The site on this MoaD/ThiS family protein from Desulfallaceae poses a mixed chemical problem. Its exposed strands and loops present leucine, valine, phenylalanine and proline side chains, flanked by an arginine and lysines. A binder has to cover the greasy surface closely while accommodating the positive charges at its edges.

Target sequence: MPRCARNDEGKRKIGLIIIELRGPLARYGCEHGEKGRIEAKADNGVTVRQILNQVPIPLQHVGLIVVNGKKGSLQTMLSEGDSVVIFPVVAGG

Starting binder, a helical minibinder of 86 residues: DFDNLSEEERDDAIEMAIARFLQIAFSNIEDYDAISRRGKRFERQVKRTRDVRKGFRIAREFRRYLRRGERNPEELMRRLMELMAQ

Predicted starting complex, target first:
């Protein structure tokens, strides 16, 4: 599916939620050649969990979830244009 | 051991250090915009240097500083920059 590359600077993904998978999780996403990327539609208040259920990501390895720069969770409801960054579980080091 | 990592293992370890720092920040700071700026600065440093051991040390020392009670955004950024310069 080709990317809509119009209106750069935050206008290029109309109607889409962008999820960035970090570290070892990056292998579970790839959109338009970008490793660790998942794009999804924000139909009727979709949650982070609902989007992740569409990919073969092992949820036990999902750690910190950040939505639009704020701490979120698997239950966070998402809207058009939301940006989600998902980090792996980090054991105390 | 951080000294024997493959490039892929080092990439993953870098991301783990970033995740640890953000976990610490989000557990101790309520100003989410300020957390984002410090997180980006930390991320850039670790990715630029690729120094995983230093990254985890900075995260650990920053947690100790937060636990002392400092919450002034300017002082928190100053401390982070000090740690990154060491």

Every structure and every effect on binding described here comes from computation, not experiment.

The binder's first helix lies across target P24, F87, P88, V90 and L64. From its second helix, Y32 meets target K70 and E43 forms a salt bridge with target R22. Each round edits the running best, initially the starting binder, and its edits are discarded unless they improve on it.

## Round 1: D12H and K47E

Binder D12 rests against target P24, while binder K47 sits near the like charge of target R22. The predicted consequence of D12H with K47E is greatly weakened binding. The variant has no reliable placement on the target, so its contacts are unknown. Removing a repulsion looks sensible, but E47 might instead repel the binder's own E43, or the histidine might be at fault.

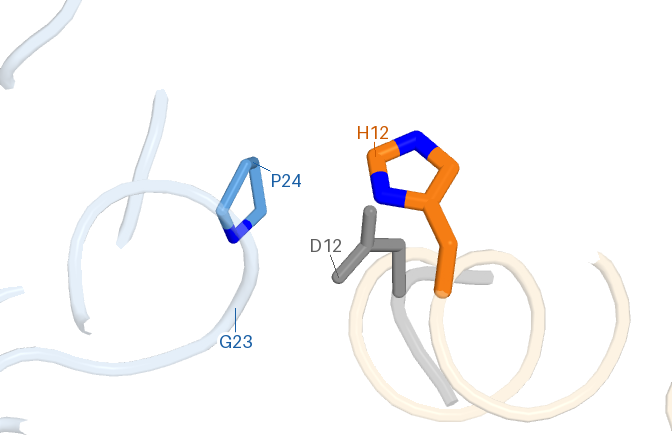
D12H near target G23 and P24, with the old side chain gray, the new one orange and target residues blue. Here and below, any dashes link polar atoms that lie close in one sampled model; a bond that most other predictions lack is treated as absent in the text.

## Round 2: D12E and E15H

Binder D12 touches target P24, and binder E15 lies against target R22 and G23, forming a salt bridge with the arginine. Relative to the running best, this variant sharply reduces predicted binding. No trustworthy complex emerges. Histidine is mostly uncharged, so a lost salt bridge is a plausible cause, though D12E may contribute.

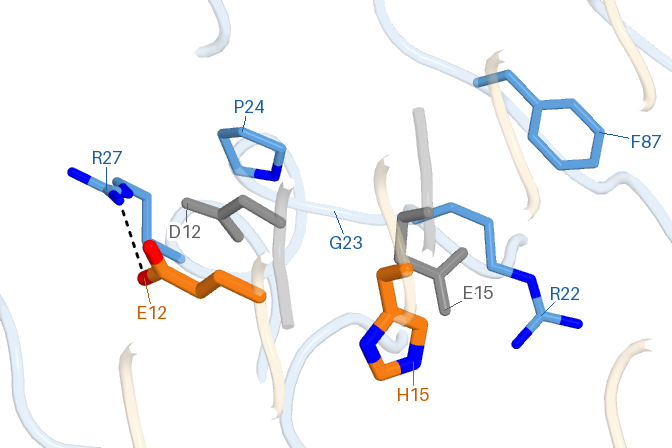
E15H and D12E with target R22, G23, P24, R27 and F87.

## Round 3: F26W, F62I and M77E

Binder F26 nestles among target L64, V66, K70 and K71, whereas binder F62 and M77 make no lasting target contact. If these edits are introduced, binding is expected to weaken greatly. The docking becomes uncertain. Tryptophan may fit poorly, or the other two edits may disturb the binder's own hydrophobic packing.

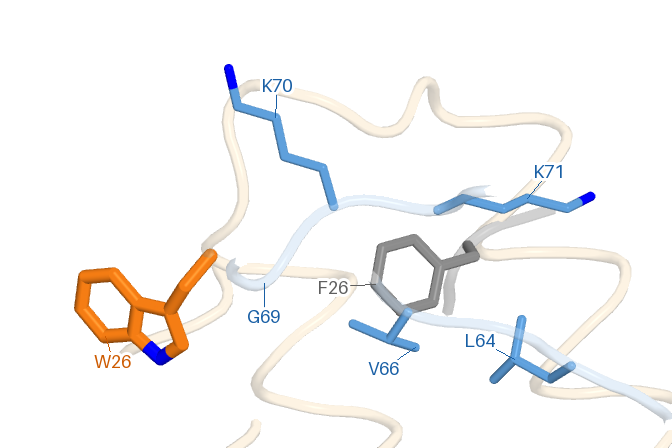
F26W, overlaid on the earlier design's pose, with target L64, V66, K70 and K71.

## Round 4: E15D and L22F

Binder E15 pairs with target R22, and binder L22 covers target L64 and F87. The modelled consequence is much weaker binding, without a dependable pose. Aspartate keeps the charge but is one carbon shorter, so it may not reach the arginine. The ring at binder position 22 cannot be judged separately.

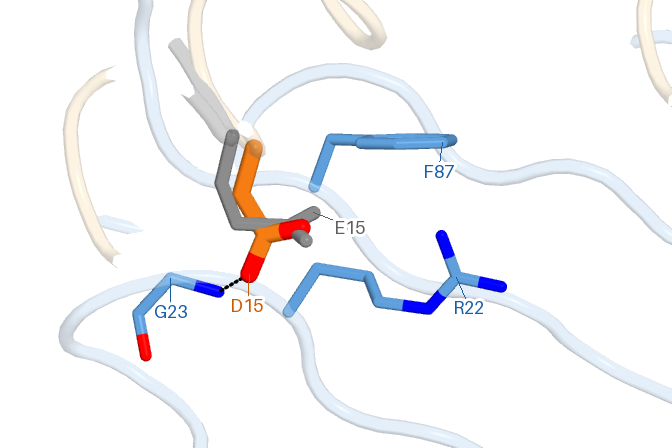
E15D with target R22, G23 and F87.

## Round 5: E15Y, A19W and L22E

Binder E15 holds target R22, while binder A19 and L22 both touch target F87, with L22 also reaching target L64. This variant lowers predicted binding by a wide margin and finds no convincing position. Any of three things could be responsible: the lost charge pair, tryptophan's bulk in an alanine's space, or a carboxylate against nonpolar surface.

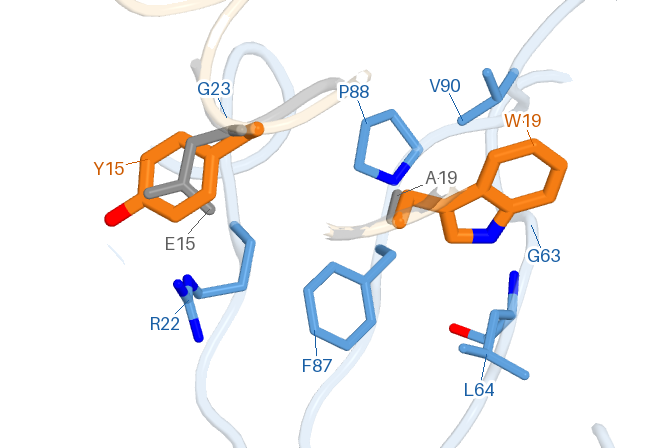
E15Y and A19W, overlaid on the earlier design's pose, with target R22, L64, F87, P88 and V90.

## Round 6: M16I and R20K

Binder M16 lies against target P88 and V90, and binder R20 also meets V90. With M16I and R20K, binding is expected to stay about the same. I16 only grazes target P24, P88 and V90, while K20 keeps the V90 contact and hydrogen-bonds to the backbone of target A91. A small loss and gain may cancel. The starting binder remains the running best.

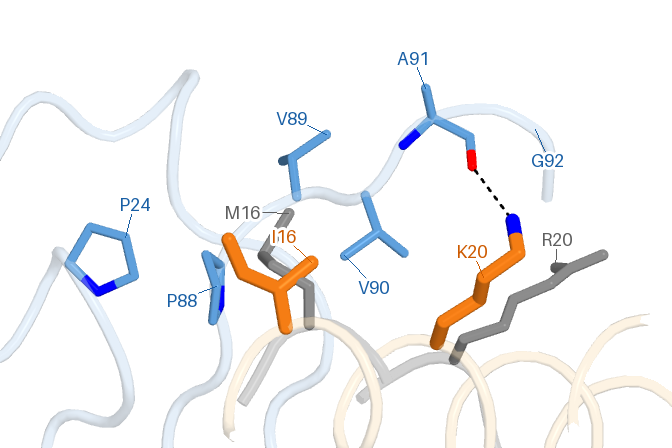
M16I and R20K with target P24, P88, V90 and A91.

## Round 7: A19F and F26D

Binder A19 faces target F87, and binder F26 sits among target L64, V66, K70 and K71. The computed consequence is a large loss of binding, with no settled pose. Aspartate might seem suited to the lysines, but it cannot cover leucine and valine as a ring does. Phenylalanine may also overcrowd position 19.

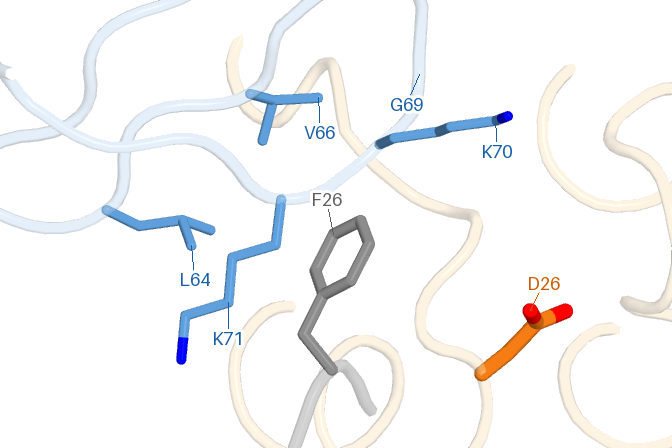
F26D, overlaid on the earlier design's pose, with target L64, V66, K70 and K71.

## Round 8: A19G and A25L

Binder A19 touches target F87, while binder A25 has no persistent target contact. This variant improves predicted binding and becomes the running best, carrying both edits forward. G19 merely brushes target L64 and F87, L25 stays off the target, and binder M16 loses touch with target P88. These contacts do not explain the gain. Leucine might firm up the binder's own packing, but neither edit is tested alone.

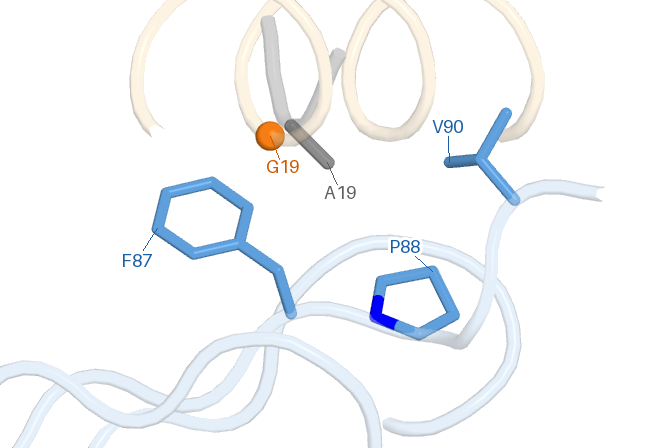
A19G with target F87, P88 and V90.

## Round 9: E61R and N72S

Binder E61, in the third helix, and N72, in a loop, have no regular contact with the target. If both are changed, binding is predicted to weaken. The new residues also stay clear of the target, so contacts offer no explanation. Added positive charge could be unwelcome near a basic site.

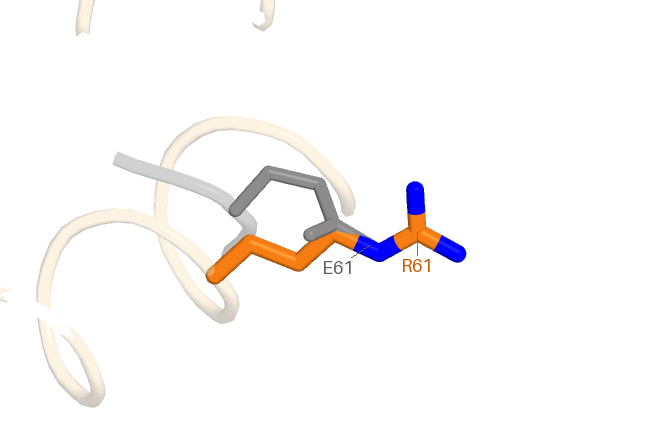
E61R, with no target residue close enough to be drawn.

## Round 10: E15L, G19E and F26Y

Binder E15 bridges to target R22, G19 skims target L64 and F87, and F26 occupies the patch around target V66. The predicted consequence is far weaker binding, and the pose is unresolved. Leucine cannot form a salt bridge, and the other edits bring polar groups to largely nonpolar surfaces, so several penalties may combine.

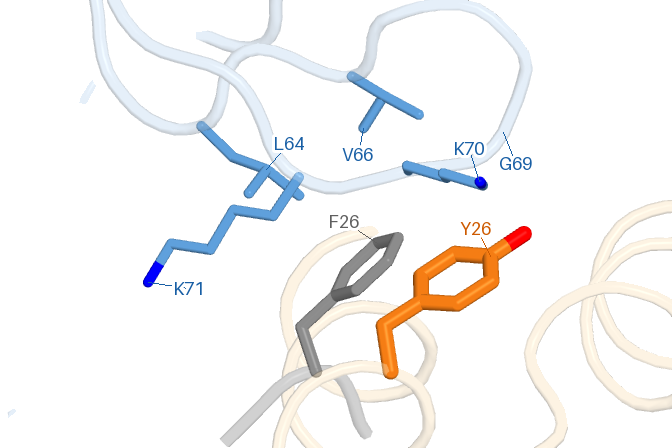
F26Y, overlaid on the earlier design's pose, with target L64, V66, K70 and K71.

## Round 11: E15Q, F26W and Y32H

Binder E15 pairs with target R22, while binder F26 and Y32 both lean on target K70. This variant cuts predicted binding steeply, leaving no credible arrangement to inspect. Glutamine has glutamate's length without its charge, which hints that the charge matters, but the two ring changes could equally be responsible.

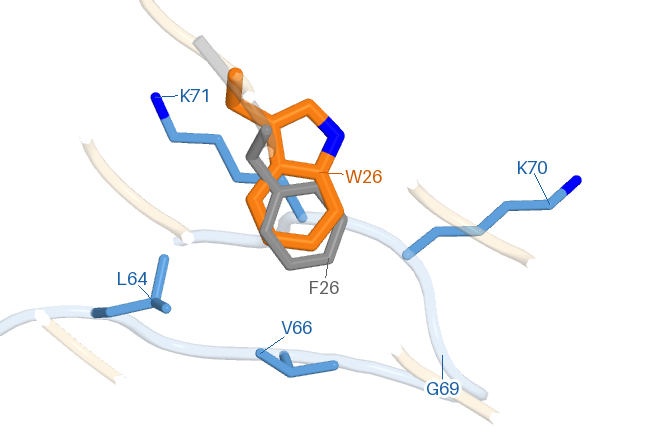
F26W with target L64, V66, K70 and K71.

## Round 12: F26W and Y32D

Binder F26 contacts target L64, V66, K70 and K71, and binder Y32 lies along K70. With these two edits, binding is expected to weaken greatly. Yet W26 touches the same target residues, and D32 still meets K70, though without a salt bridge. Keeping the same neighbors does not guarantee a good fit. Aspartate may cover less of the lysine's hydrocarbon stem, or tryptophan may sit awkwardly.

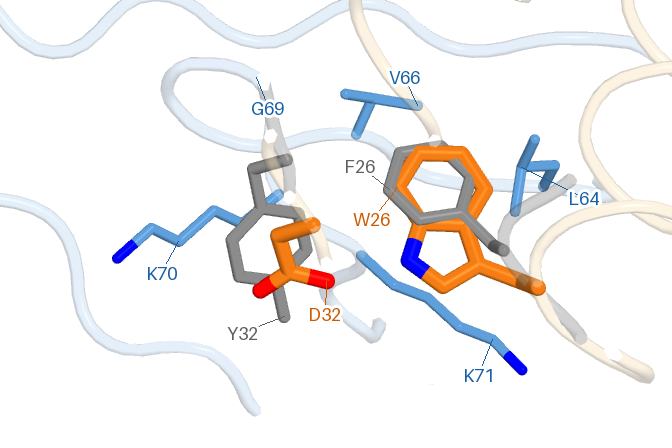
F26W and Y32D with target L64, V66, K70 and K71.

## Round 13: R20Y and N28Y

Binder R20 rests on target V90, and binder N28 makes no sustained target contact. The modelled consequence is stronger binding, and both edits join the running best. Y20 keeps the V90 contact, while Y28 remains off the target. A ring may cover the valine better than a flexible charged chain does, though Y28 could also help indirectly.

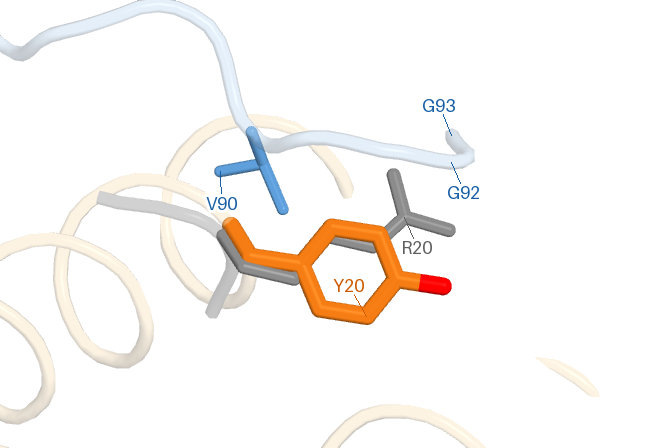
R20Y with target V90, G92 and G93.

## Round 14: E15M and M16S

Binder E15 forms its salt bridge with target R22, and binder M16 now touches target V90. This variant reduces predicted binding drastically, and its placement is unreliable. The likely cost is the loss of a charge pair and of nonpolar cover at adjacent positions, in unknown shares.

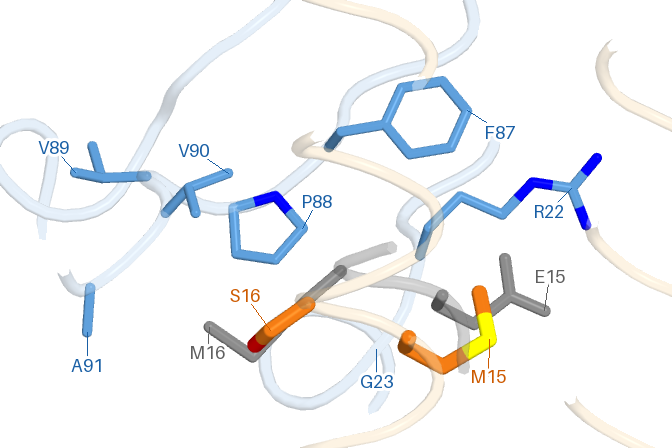
E15M and M16S with target R22, F87, P88 and V90.

## Round 15: D12I and F26V

In the running best, binder D12 meets target G23 and P24, while binder F26 still spans target L64, V66, K70 and K71. If both are replaced, computed binding falls a long way, with no well-defined complex. Valine is nonpolar but probably too short to fill the ring's space, and both new residues are β-branched, which helices tend to disfavor.

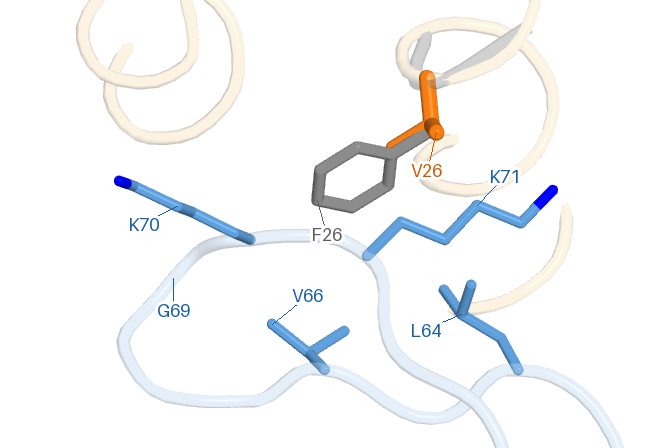
F26V, overlaid on the earlier design's pose, with target L64, V66, K70 and K71.

## Round 16: F26Y, Y32L and F56M

Binder F26 and Y32 flank target K70, and binder F56, in the third helix, now reaches target V90. The predicted consequence is severely weakened binding. The pose is too doubtful to read. These modest-looking swaps reshape three aromatic contacts at once, perhaps more than the fit can absorb.

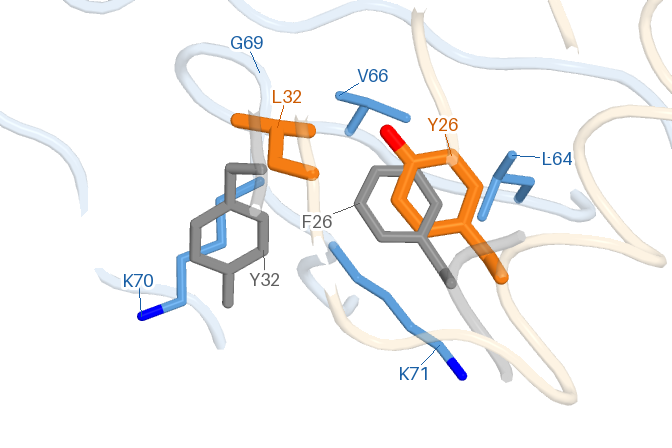
F26Y and Y32L with target L64, V66, K70 and K71.

## Round 17: D12E, F26M and Y32R

Binder D12 touches target G23 and P24, F26 fills the patch around target V66, and Y32 adjoins target K70. This variant leaves predicted binding far below the running best.

The new contacts nevertheless look attractive. E12 touches target P24 and gains a salt bridge with target R27, and M26 keeps the ring's partners. R32 contacts target G69 and K70 and hydrogen-bonds to the backbone of target N68. However, binder L22 loses target L64. Exposed polar bonds may not repay the loss of two rigid rings, especially with arginine placed beside a lysine.

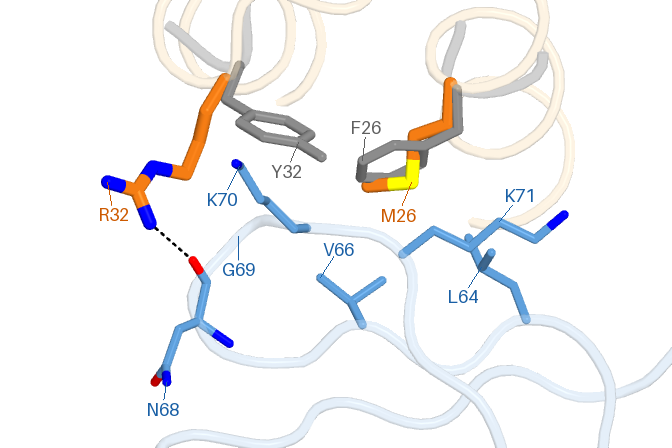
F26M and Y32R with target L64, V66, N68, G69, K70 and K71.

## Round 18: G19A, L22Y and Q23K

Binder G19 lightly touches target L64 and F87, L22 lies against both, and Q23 grazes L64. If these edits are introduced, binding is expected to improve, and all three enter the running best.

A19 now sits against target F87 and P88, Y22 against F87, and K23 brushes target L64, V90 and G93. Binder M16 gains target P24 and P88. Meanwhile, binder D12 leaves target G23, binder I18 leaves target F87, and binder E15 lies less closely against target R22 while keeping the salt bridge. The helix may have settled more snugly around F87 and P88, though no single edit can be credited.

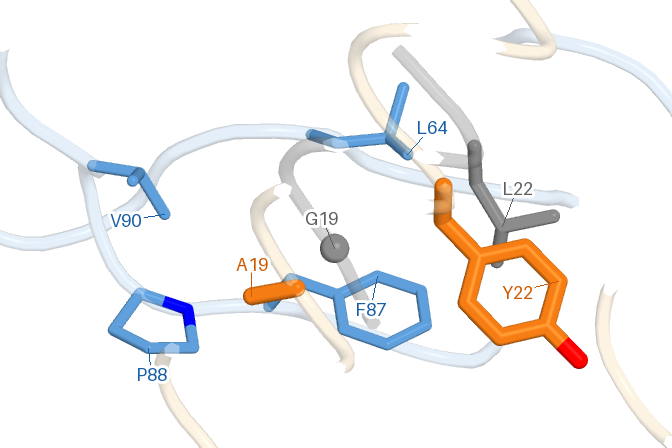
G19A and L22Y with target L64, F87, P88 and V90.

## What this target wants from a binder

The overall best design comes from round 18: DFDNLSEEERDDAIEMAIAYFYKILFSYIEDYDAISRRGKRFERQVKRTRDVRKGFRIAREFRRYLRRGERNPEELMRRLMELMAQ

It carries R20Y, L22Y, Q23K, A25L and N28Y, with position 19 back at alanine. Its predicted binding is far better than the starting binder's, and its interface is modelled with confidence.

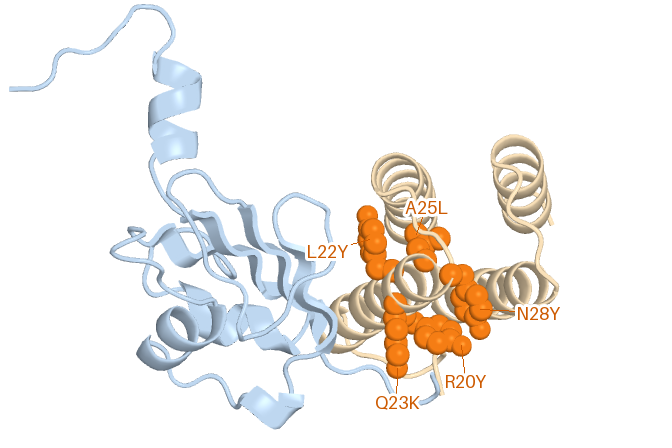
The whole final complex, with the target pale blue, the binder pale orange and side chains that differ from the start as orange spheres.

The predictions favor a first helix that covers the target's nonpolar center. That means a hydrophobic residue such as methionine at binder position 16, against target P24, P88 and V90, and alanine or glycine at 19, facing target F87. Tyrosines at 20 and 22 suit target V90 and F87, although each arrives with other edits.

At the edges, the predictions favor keeping binder E15 and E43 paired with target R22, binder F26 among target L64, V66, K70 and K71, and binder Y32 along K70. Every variant that replaces E15, F26 or Y32 fares much worse in the models, as does every one that replaces D12. None is changed alone, so their individual weights remain uncertain.

The predictions argue against shortening or neutralizing E15, putting bulk or charge at binder position 19, and trading the rings at 26 and 32 for charged side chains merely because lysines lie nearby.